# Mutants of an 86-residue minibinder against an EfeO-type cupredoxin-like domain

## The surface and the starting complex

The target is the EfeO-type cupredoxin-like domain-containing protein from Actinomycetota, and the binder covers a largely greasy face of it, built from loops and strand edges and broken by a few polar groups. The structures and the binding outcomes described here all come from a structure prediction model, not from experiment, so whether any of these designs really binds is unknown.

Target sequence: MAWFDTTNTNLEVASTSSGGLVLAFQLPTLAPPTAAVGPTSSTPPCQPSGSSTTLQIVAPAGAAANGFDKSCLAVASGKAFEVDFANNDPPNIHNWALFTDSSATNQLGGGTISQPVSGGQTQSYQVKALQPGQYFFHCDFHPLTMTGTFVVAKP

Starting binder sequence: SKKLEIEIEVIDPDDGSREYYRARFRFDNVDNISPHDVILIVMEALRKILGQMFNMTMFDQLSDNIFDMKFKGEDGKIVKAKVRIT

Predicted starting complex, target first:
């Protein structure tokens, strides 16, 4: 649910060092509970690489504008797994966080907003076994541009 | 209701000049503002005030209601944002 209600938002933007400046603008609509994208596809957007339980994902140079190196990750159901994240996009901070859906309200694994990964650093995330389905991941610090689908395959 | 104030300092790296802005928001139908919401509010405020997108280079939550952030723009400008929720 988007909590930004443009009808109830008042904004005052004031001041340069030389005096007050008042700008009024509507707050961004946080992504509404995204209208469920049309009919759910029965074909997952990617599939596991065999039975591997270690996955890799990278924030390449330019990731803050262009996204992770992958928009889809997949793992077999029934096993805990690891996601090895590398931030190759200095000076920007990034992380990888996994959620039940694109509202990003129910976290299942990955980092938290208090755990940024600096450029040139890596971080491994341990994740519990998940039920089959499609899930959502993003970077907490660039959540509009750095997103993807996480697939847990049926047995 | 909740109020959110952002103090913004913009630093031009070429000559070291600084500009200061303040943005204030009031949310009448909101019980809580999450850290994710704070990030989105700050990034949109920067876009509206400064006319460009900024990429986050530092995030520090000092308390439930106080945040420090730094950003860098495509033109090299550095932004320091301090947020207070009351």
């Amino acid at each position: 649910m988007a909590w930004f209600d443009t009808t109830n938002t008042n904004l005052e933007v004031a001041s340069t060092s030389s005096g007050g400046l008042v700008l009024a603008f509507q707050l961004p609509t946080l992504a509404p509970p995204t209208a469920a994208v049309g009919p759910t596809s029965s074909t997952p957007p990617c599939q596991p690489s065999g039975s591997s339980t270690t996955l890799q994902i990278v924030a390449p140079a330019g990731a803050a504008a262009n996204g992770f190196d992958k928009s889809c990750l997949a793992v077999a159901s029934g096993k805990a797994f690891e996601v090895d994240f590398a931030n190759n996009d200095p000076p920007n901070i990034h992380n990888w966080a996994l959620f039940t859906d694109s509202s990003a309200t129910n976290q299942l694994g990955g980092g938290t907003i208090s755990q940024p990964v600096s450029g040139g650093q890596t971080q491994s995330y341990q994740v519990k076994a998940l039920q089959p389905g499609q899930y959502f991941f993003h970077c907490d610090f660039h959540p509009l541009t750095m997103t993807g689908t996480f697939v847990v395959a049926k047995p | 209701s909740k109020k959110l104030e952002i103090e913004i300092e913009v630093i031009d790296p070429d000559d070291g000049s600084r500009e200061y802005y303040r943005a204030r928001f009031r949310f009448d139908n909101v019980d809580n503002i999450s850290p994710h919401d704070v990030i989105l509010i700050v990034m949109e405020a920067l876009r509206k005030i400064l006319g460009q997108m900024f990429n986050m280079t530092m995030f520090d939550q000092l308390s439930d209601n106080i945040f420090d952030m730094k950003f860098k723009g495509e033109d090299g400008k550095i932004v320091k944002a301090k947020v207070r929720i009351t």

On the target, this face includes L11, V13, F25, L27 and L30, then I93, I113, F141, P143 and L144, with D140 and the backbone of I93 offering polar partners. The binder meets it with three elements. Strand 2 (around positions 19 to 27) lies along the target's N-terminal part, helix 1 (around 35 to 49) crosses the middle, and strand 3 (around 55 to 59) pairs with the target at I93. Each mutant below is compared with the parent sequence, meaning the best design so far.

## D to N at position 28 and I to E at position 39

Binder D28 sits in a loop with no steady target contact. I39, on helix 1, packs against target I113 and F141. The double mutant is strongly disfavored by the calculation, and the parent sequence stays. The model finds no definite placement for it, so no new contacts can be read. A charged E facing two hydrophobic residues is a likely cause, though the swap at 28 was made alongside it.

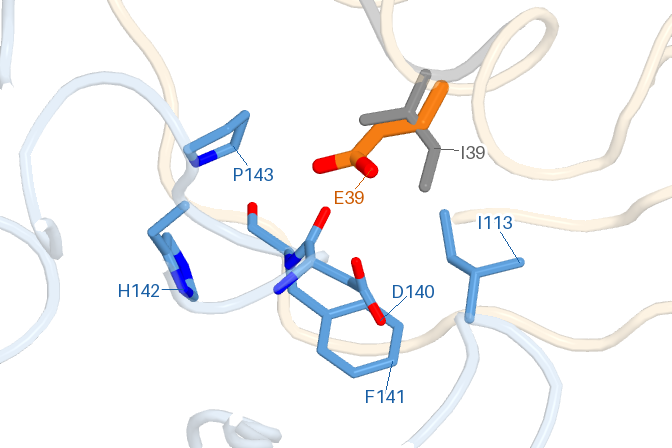
Close-up of I to E at position 39, old side chain gray and new one orange, with target residues I113, D140, F141, H142 and P143 in blue. Dashes in these pictures mark polar contacts in a single prediction; the description keeps to bonds found in a majority of the models.

## D to S at position 37 and L to M at position 40

Both positions are on helix 1. D37 rests on target L30, and L40 packs against P143 and L144. Together the swaps are predicted to be deleterious, so the parent sequence is unchanged. S37 still touches L30 and gains a hydrogen bond to its backbone, but M40 only grazes P143, and binder R24 loses its salt bridge with target E12. The weaker hydrophobic contact at 40 may matter, but the pair cannot be separated.

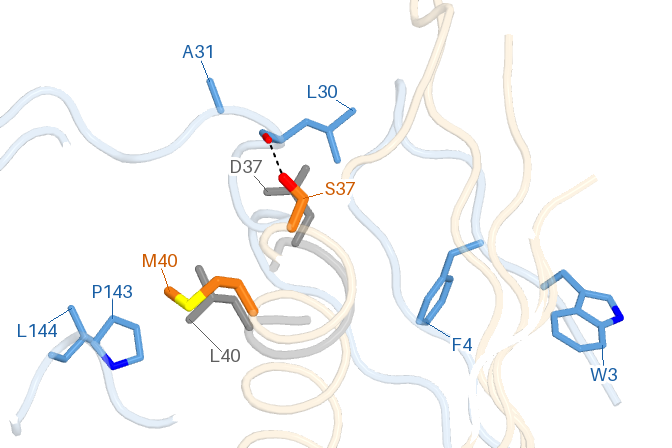
Close-up of L to M at position 40 and D to S at position 37, with target residues W3, F4, L30, A31, P143 and L144.

## M to I at position 56

M56, on strand 3, pairs backbone to backbone with target I93, makes a further backbone hydrogen bond to H142, and lays its side chain on I93 and F141. The calculation favors the swap, and I56 is carried into the parent sequence. I56 keeps the pairing and both hydrophobic contacts, while its other backbone hydrogen bond now goes to N92. Nearby, binder N55 leaves A64 for P91 and N92, and H36 adds packing on H138. A compact, branched side chain probably suits this strand better than flexible M.

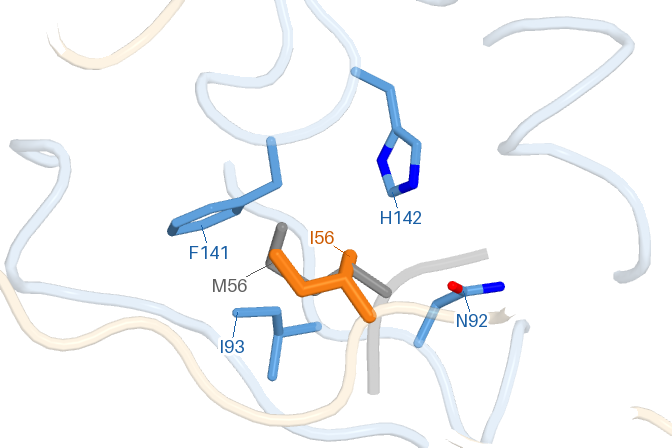
Close-up of M to I at position 56, with target residues N92, I93, F141 and H142.

## R to L at position 22 and R to S at position 26

On strand 2, R22 pairs through its backbone with target A14, and R26 barely reaches D5. This double mutant is predicted to be neutral, and the parent sequence is kept. The binder shifts: L22 packs on A14 without the backbone bond, while S26 forms a backbone pairing with N10. Binder Y21 loses S15 and F27 loses L27. Gains and losses may roughly cancel.

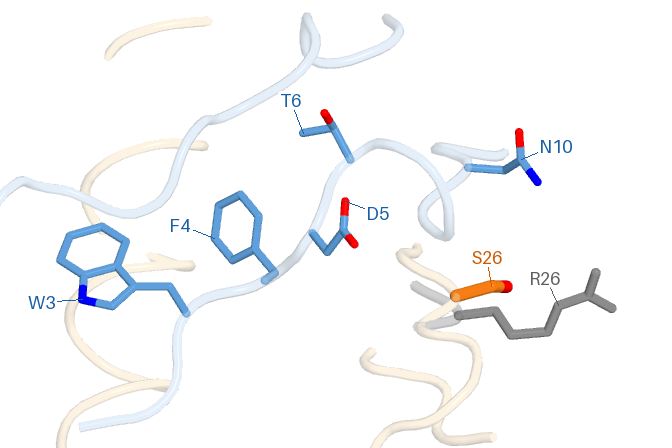
Close-up of R to S at position 26, with target residues W3, F4, D5, T6 and N10.

## H to W at position 36 and K to F at position 48

H36, on helix 1, packs on target H138 and D140 and hydrogen-bonds to both. K48, further along the helix, lies against target F25. The calculation disfavors the combination, and the parent sequence stands. W36 spreads over F99, A104, H138, D140 and P143 but keeps only the hydrogen bond to D140; F48 scarcely meets L11, and the pose moves. More aromatic contact evidently does not make up for the other changes, though which swap costs more is unclear.

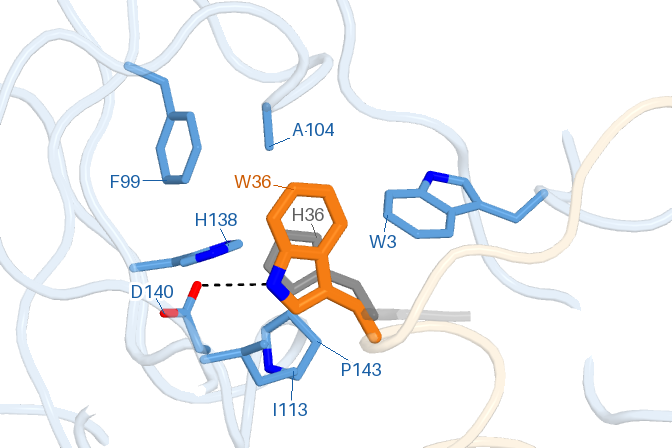
Close-up of H to W at position 36, with target residues W3, F99, A104, I113, H138, D140 and P143.

## I to V at position 56

I56 now holds the strand pairing with target I93, a backbone hydrogen bond to N92, and packing on I93 and F141. Trimming it to V is predicted to be strongly deleterious, so I56 remains. V56 keeps the pairing and its contact with I93 but loses F141 and the bond to N92. The pose shifts, and binder Y21 and I49 lose S15 and V13. The smaller side chain probably fills the site less well.

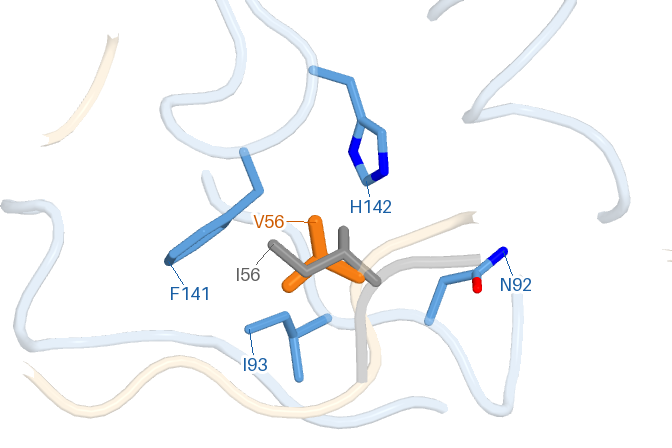
Close-up of I to V at position 56, with target residues N92, I93, F141 and H142.

## R to Y at position 26

R26, on strand 2, has only a marginal contact with target D5. The calculation rates this mutant level with the parent sequence, which is retained. Y26 finds no steady partner, and the shifted pose costs binder Y21, F25 and I49 their contacts with S15, L11 and V13. The contacts do not explain why these losses carry no predicted penalty.

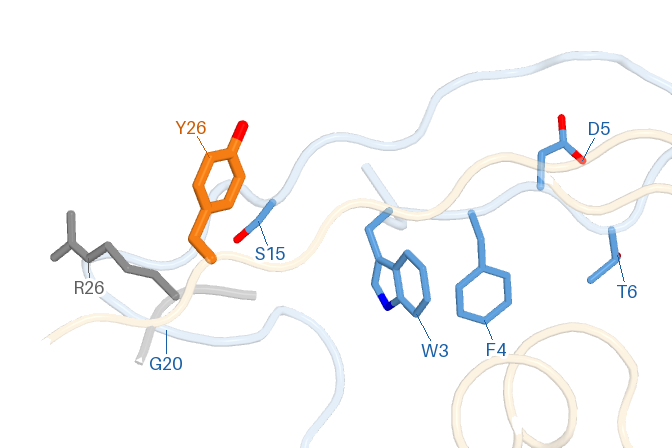
Close-up of R to Y at position 26, with target residues W3, F4, D5, T6, S15 and G20.

## H to A at position 36

H36 still packs on and hydrogen-bonds to target H138 and D140. Cutting it back to A is strongly disfavored by the calculation, and H36 stays. A36 only brushes I113 and D140, and binder Y21 and K72 also lose S15 and P91. As this is a single swap, the effect belongs to position 36; a likely reason is that A has no polar side-chain group to replace the lost hydrogen bonds.

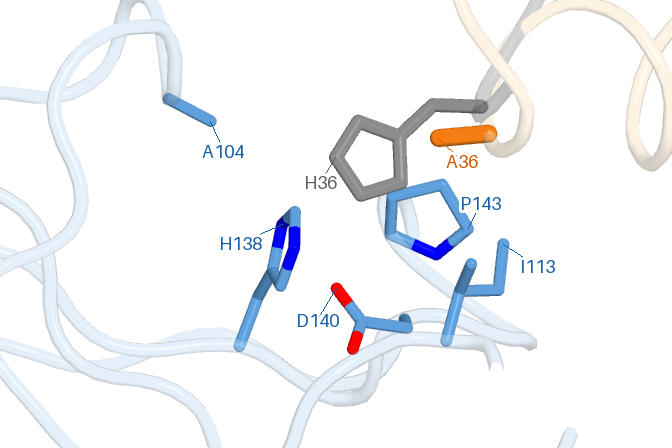
Close-up of H to A at position 36, with target residues A104, I113, H138, D140 and P143.

## P to W at position 35

P35 opens helix 1 and packs on target I113. Replacing it with W is predicted to be strongly deleterious, and the parent sequence holds. W35 keeps I113 and adds D140, yet neighboring H36 loses its hydrogen bond to D140 and L40 loses P143. The large ring probably crowds out better contacts nearby.

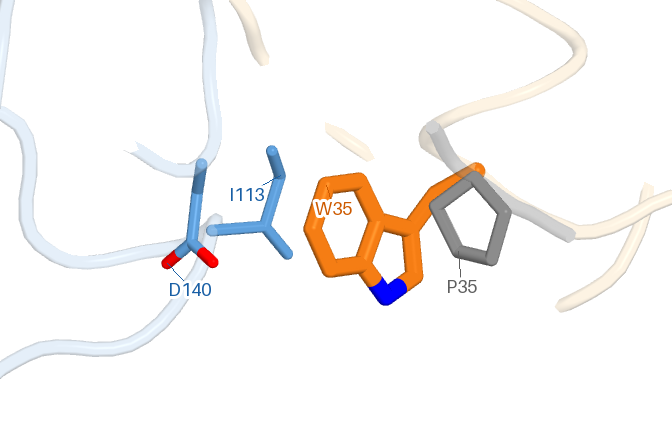
Close-up of P to W at position 35, with target residues I113 and D140.

## D to Q at position 37 and F to V at position 59

D37 rests on target L30, and F59, on strand 3, packs on I113 and F141. The calculation favors the double mutant, and both swaps enter the parent sequence. Q37 packs on L27 and its side chain hydrogen-bonds to the backbone of P28; V59 keeps I113 and F141 and adds I93. In the shifted pose, binder V30 and I33 reach L27, and F27 reaches target F25. Uncharged Q may suit this mostly nonpolar loop better than D, but the gain cannot be assigned to either swap.

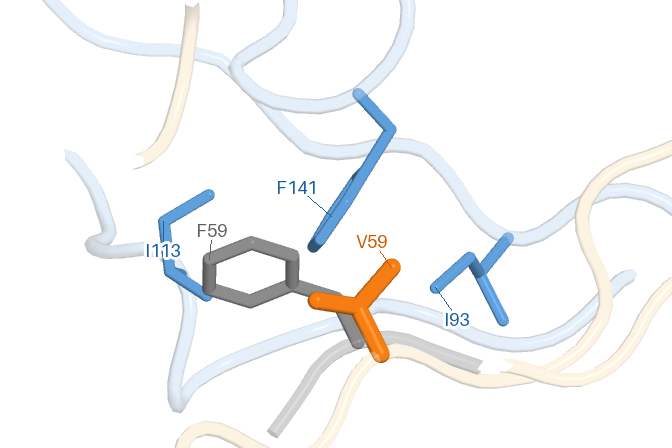
Close-up of F to V at position 59, with target residues I93, I113 and F141.

## K to R at position 72

K72, on strand 4, packs on target P91. The mutant is predicted to be neutral, and K72 is kept. R72 makes the same contact, as might be expected when one long, positively charged side chain replaces another.

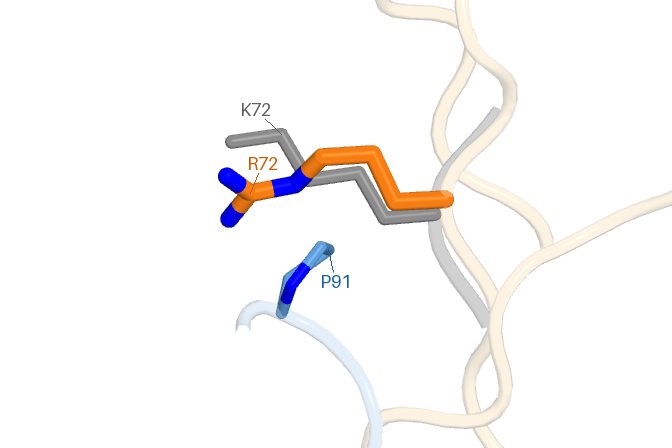
Close-up of K to R at position 72, with target residue P91.

## K to T at position 48

In the current pose, K48 packs on target L23. Changing it to T makes no clear difference in the calculation, so the parent sequence is unaltered. T48 touches both L21 and L23; the positive charge seems unnecessary here.

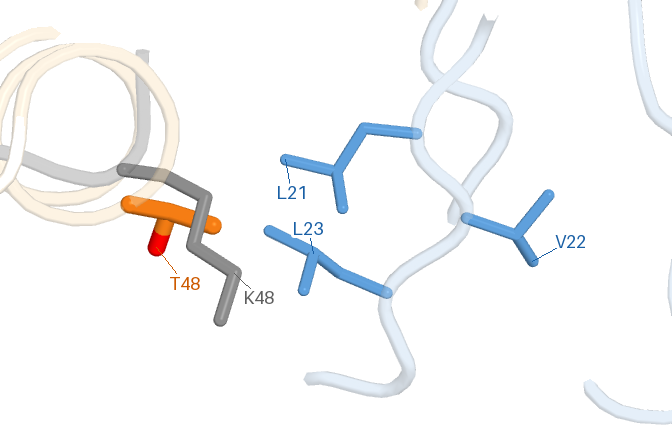
Close-up of K to T at position 48, with target residues L21, V22 and L23.

## E to G at position 19 and H to Y at position 36

E19, on strand 2, packs on target T6. H36 touches L30, H138 and D140 and hydrogen-bonds to the last two. The pair comes out about even with the parent sequence, which is kept. G19 has no steady contact. Y36 keeps the hydrogen bond to D140, loses the one to H138, and also packs on A104, I113 and P143. The wider aromatic contact may offset the lost bond.

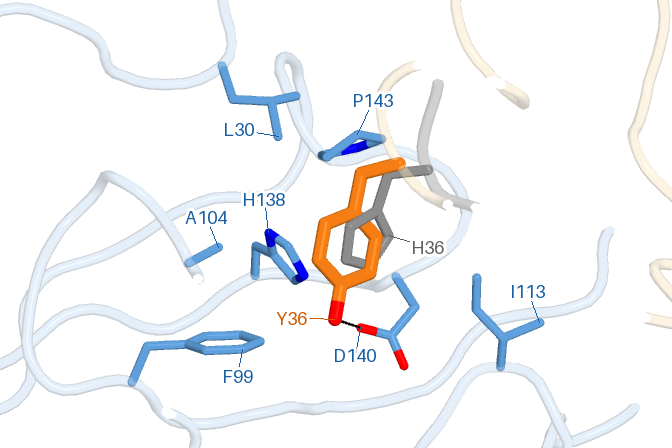
Close-up of H to Y at position 36, with target residues L30, F99, A104, I113, H138, D140 and P143.

## D to E at position 28

Loop residue D28 barely meets target S15. Its swap to E is predicted to be neutral, and D28 remains. E28 grazes D5 and T6 instead. The charge is unchanged and contact is slight either way, which fits the small effect.

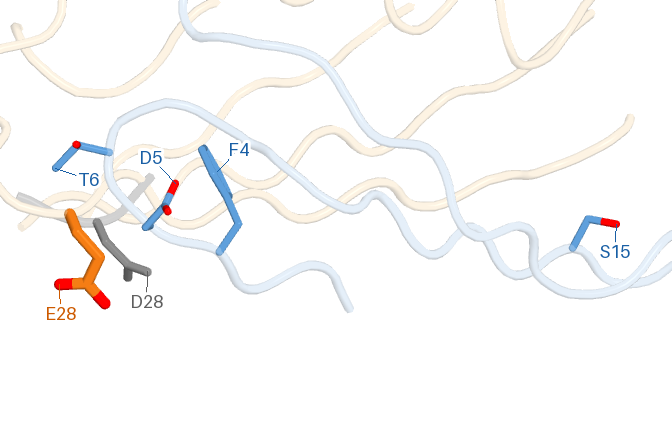
Close-up of D to E at position 28, with target residues F4, D5, T6 and S15.

## Y to I at position 21 and I to A at position 56

Y21, on strand 2, packs on target F4. I56 pairs with I93, bonds through its backbone to N92, and packs on I93, F141 and H142. The double mutant is strongly disfavored by the calculation, and the parent sequence survives. I21 only grazes A14, while A56 keeps the pairing and I93 but loses the rest. Lost hydrophobic bulk is a plausible cause, with the shares of the two swaps unresolved.

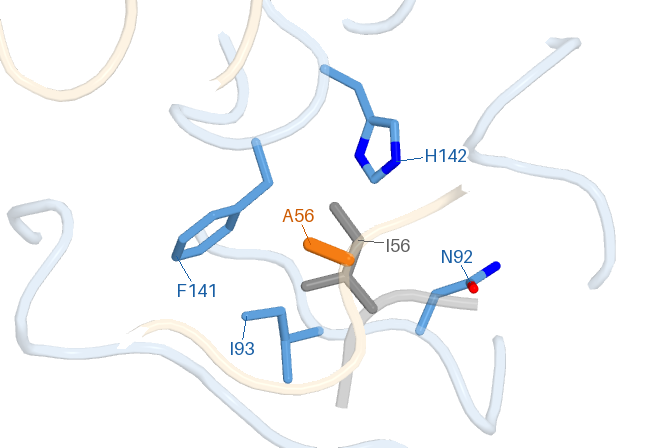
Close-up of I to A at position 56, with target residues N92, I93, F141 and H142.

## E to M at position 19 and R to Y at position 22

E19 packs on target T6, whereas R22 currently has no steady contact. This mutant is predicted to be neutral and is not carried forward. M19 loses T6, Y22 lightly touches W3, F4 and D5, and the pose shifts. Little contact is at stake at either position.

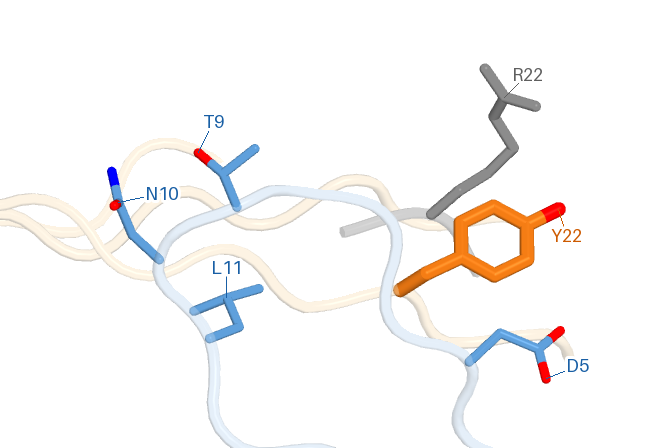
Close-up of R to Y at position 22, with target residues D5, T9, N10 and L11.

## Q to H at position 37 and I to V at position 49

Q37 packs on target L27 and hydrogen-bonds to the backbone of P28; I49, also on helix 1, packs on L11. The calculation puts the double mutant on a par with the parent sequence, which stays. H37 keeps that bond and packs on L27, P28 and L30, and V49 still covers L11. Both replacements preserve the main contacts.

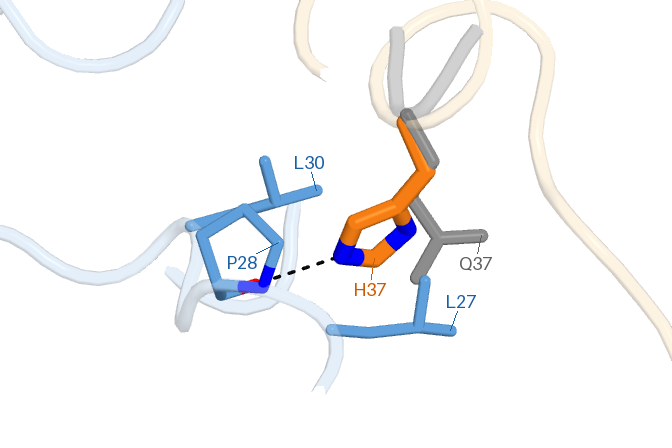
Close-up of Q to H at position 37, with target residues L27, P28 and L30.

## F to N at position 25

Binder F25, on strand 2, packs on target V13. The swap to N is predicted to be neutral, and F25 is retained. N25 barely meets target F4 and F25, binder F27 loses target F25, and the pose shifts. The contacts do not show why losing an aromatic ring costs so little.

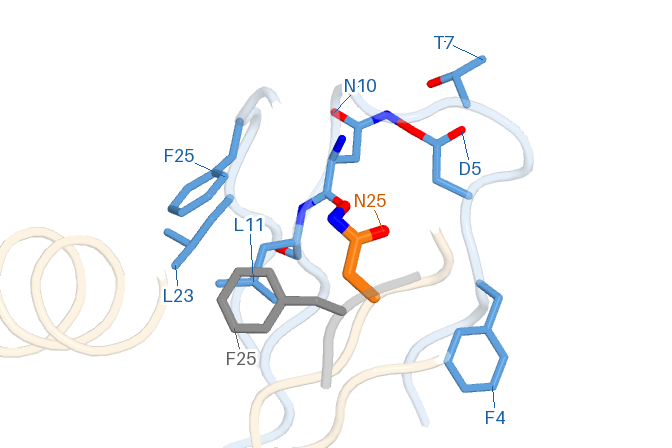
Close-up of F to N at position 25, with target residues F4, D5, T7, N10, L11, L23 and F25.

## The final design

The best design carries M to I at position 56, D to Q at position 37 and F to V at position 59, and is predicted to be far better than the starting one.

Final binder sequence: SKKLEIEIEVIDPDDGSREYYRARFRFDNVDNISPHQVILIVMEALRKILGQMFNITMVDQLSDNIFDMKFKGEDGKIVKAKVRIT

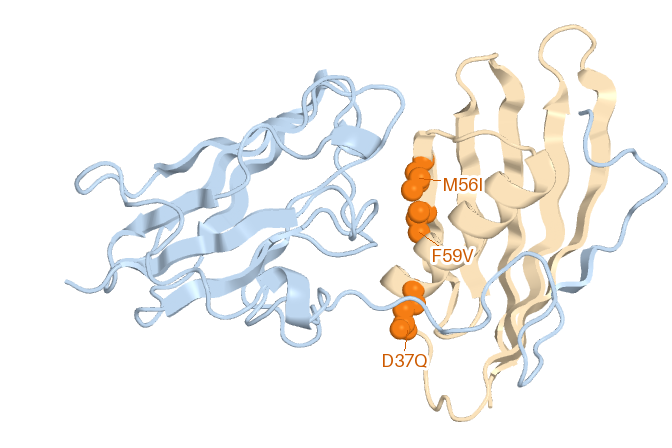
The whole final complex, target pale blue and binder pale orange, with side chains that differ from the start as orange spheres.

## What this target wants from a binder

The predictions favor a strand 3 that pairs with target I93 and places I at position 56: M is less favorable, V much worse, and A much worse in a double mutant. V at 59 fits the neighboring I113 and F141 patch, although it was tested only together with Q37.

On helix 1, position 36 needs a side chain that packs and hydrogen-bonds near D140. H does this, Y appears tolerated, A fails in the calculation, and W fared poorly in a pair. Position 35 favors compact P over W. Position 37 suits a polar, uncharged side chain that reaches the P28 backbone, as Q and H do. Hydrophobic I39 and L40 look worth keeping, though their replacements were tested only in pairs.

The predictions are more forgiving at 19, 22, 25, 26, 28, 48 and 72, where at least one replacement is neutral, alone or in a pair. What they advise against is trimming position 56, stripping polar function from 36, crowding 35 and, more tentatively, putting charge at 39.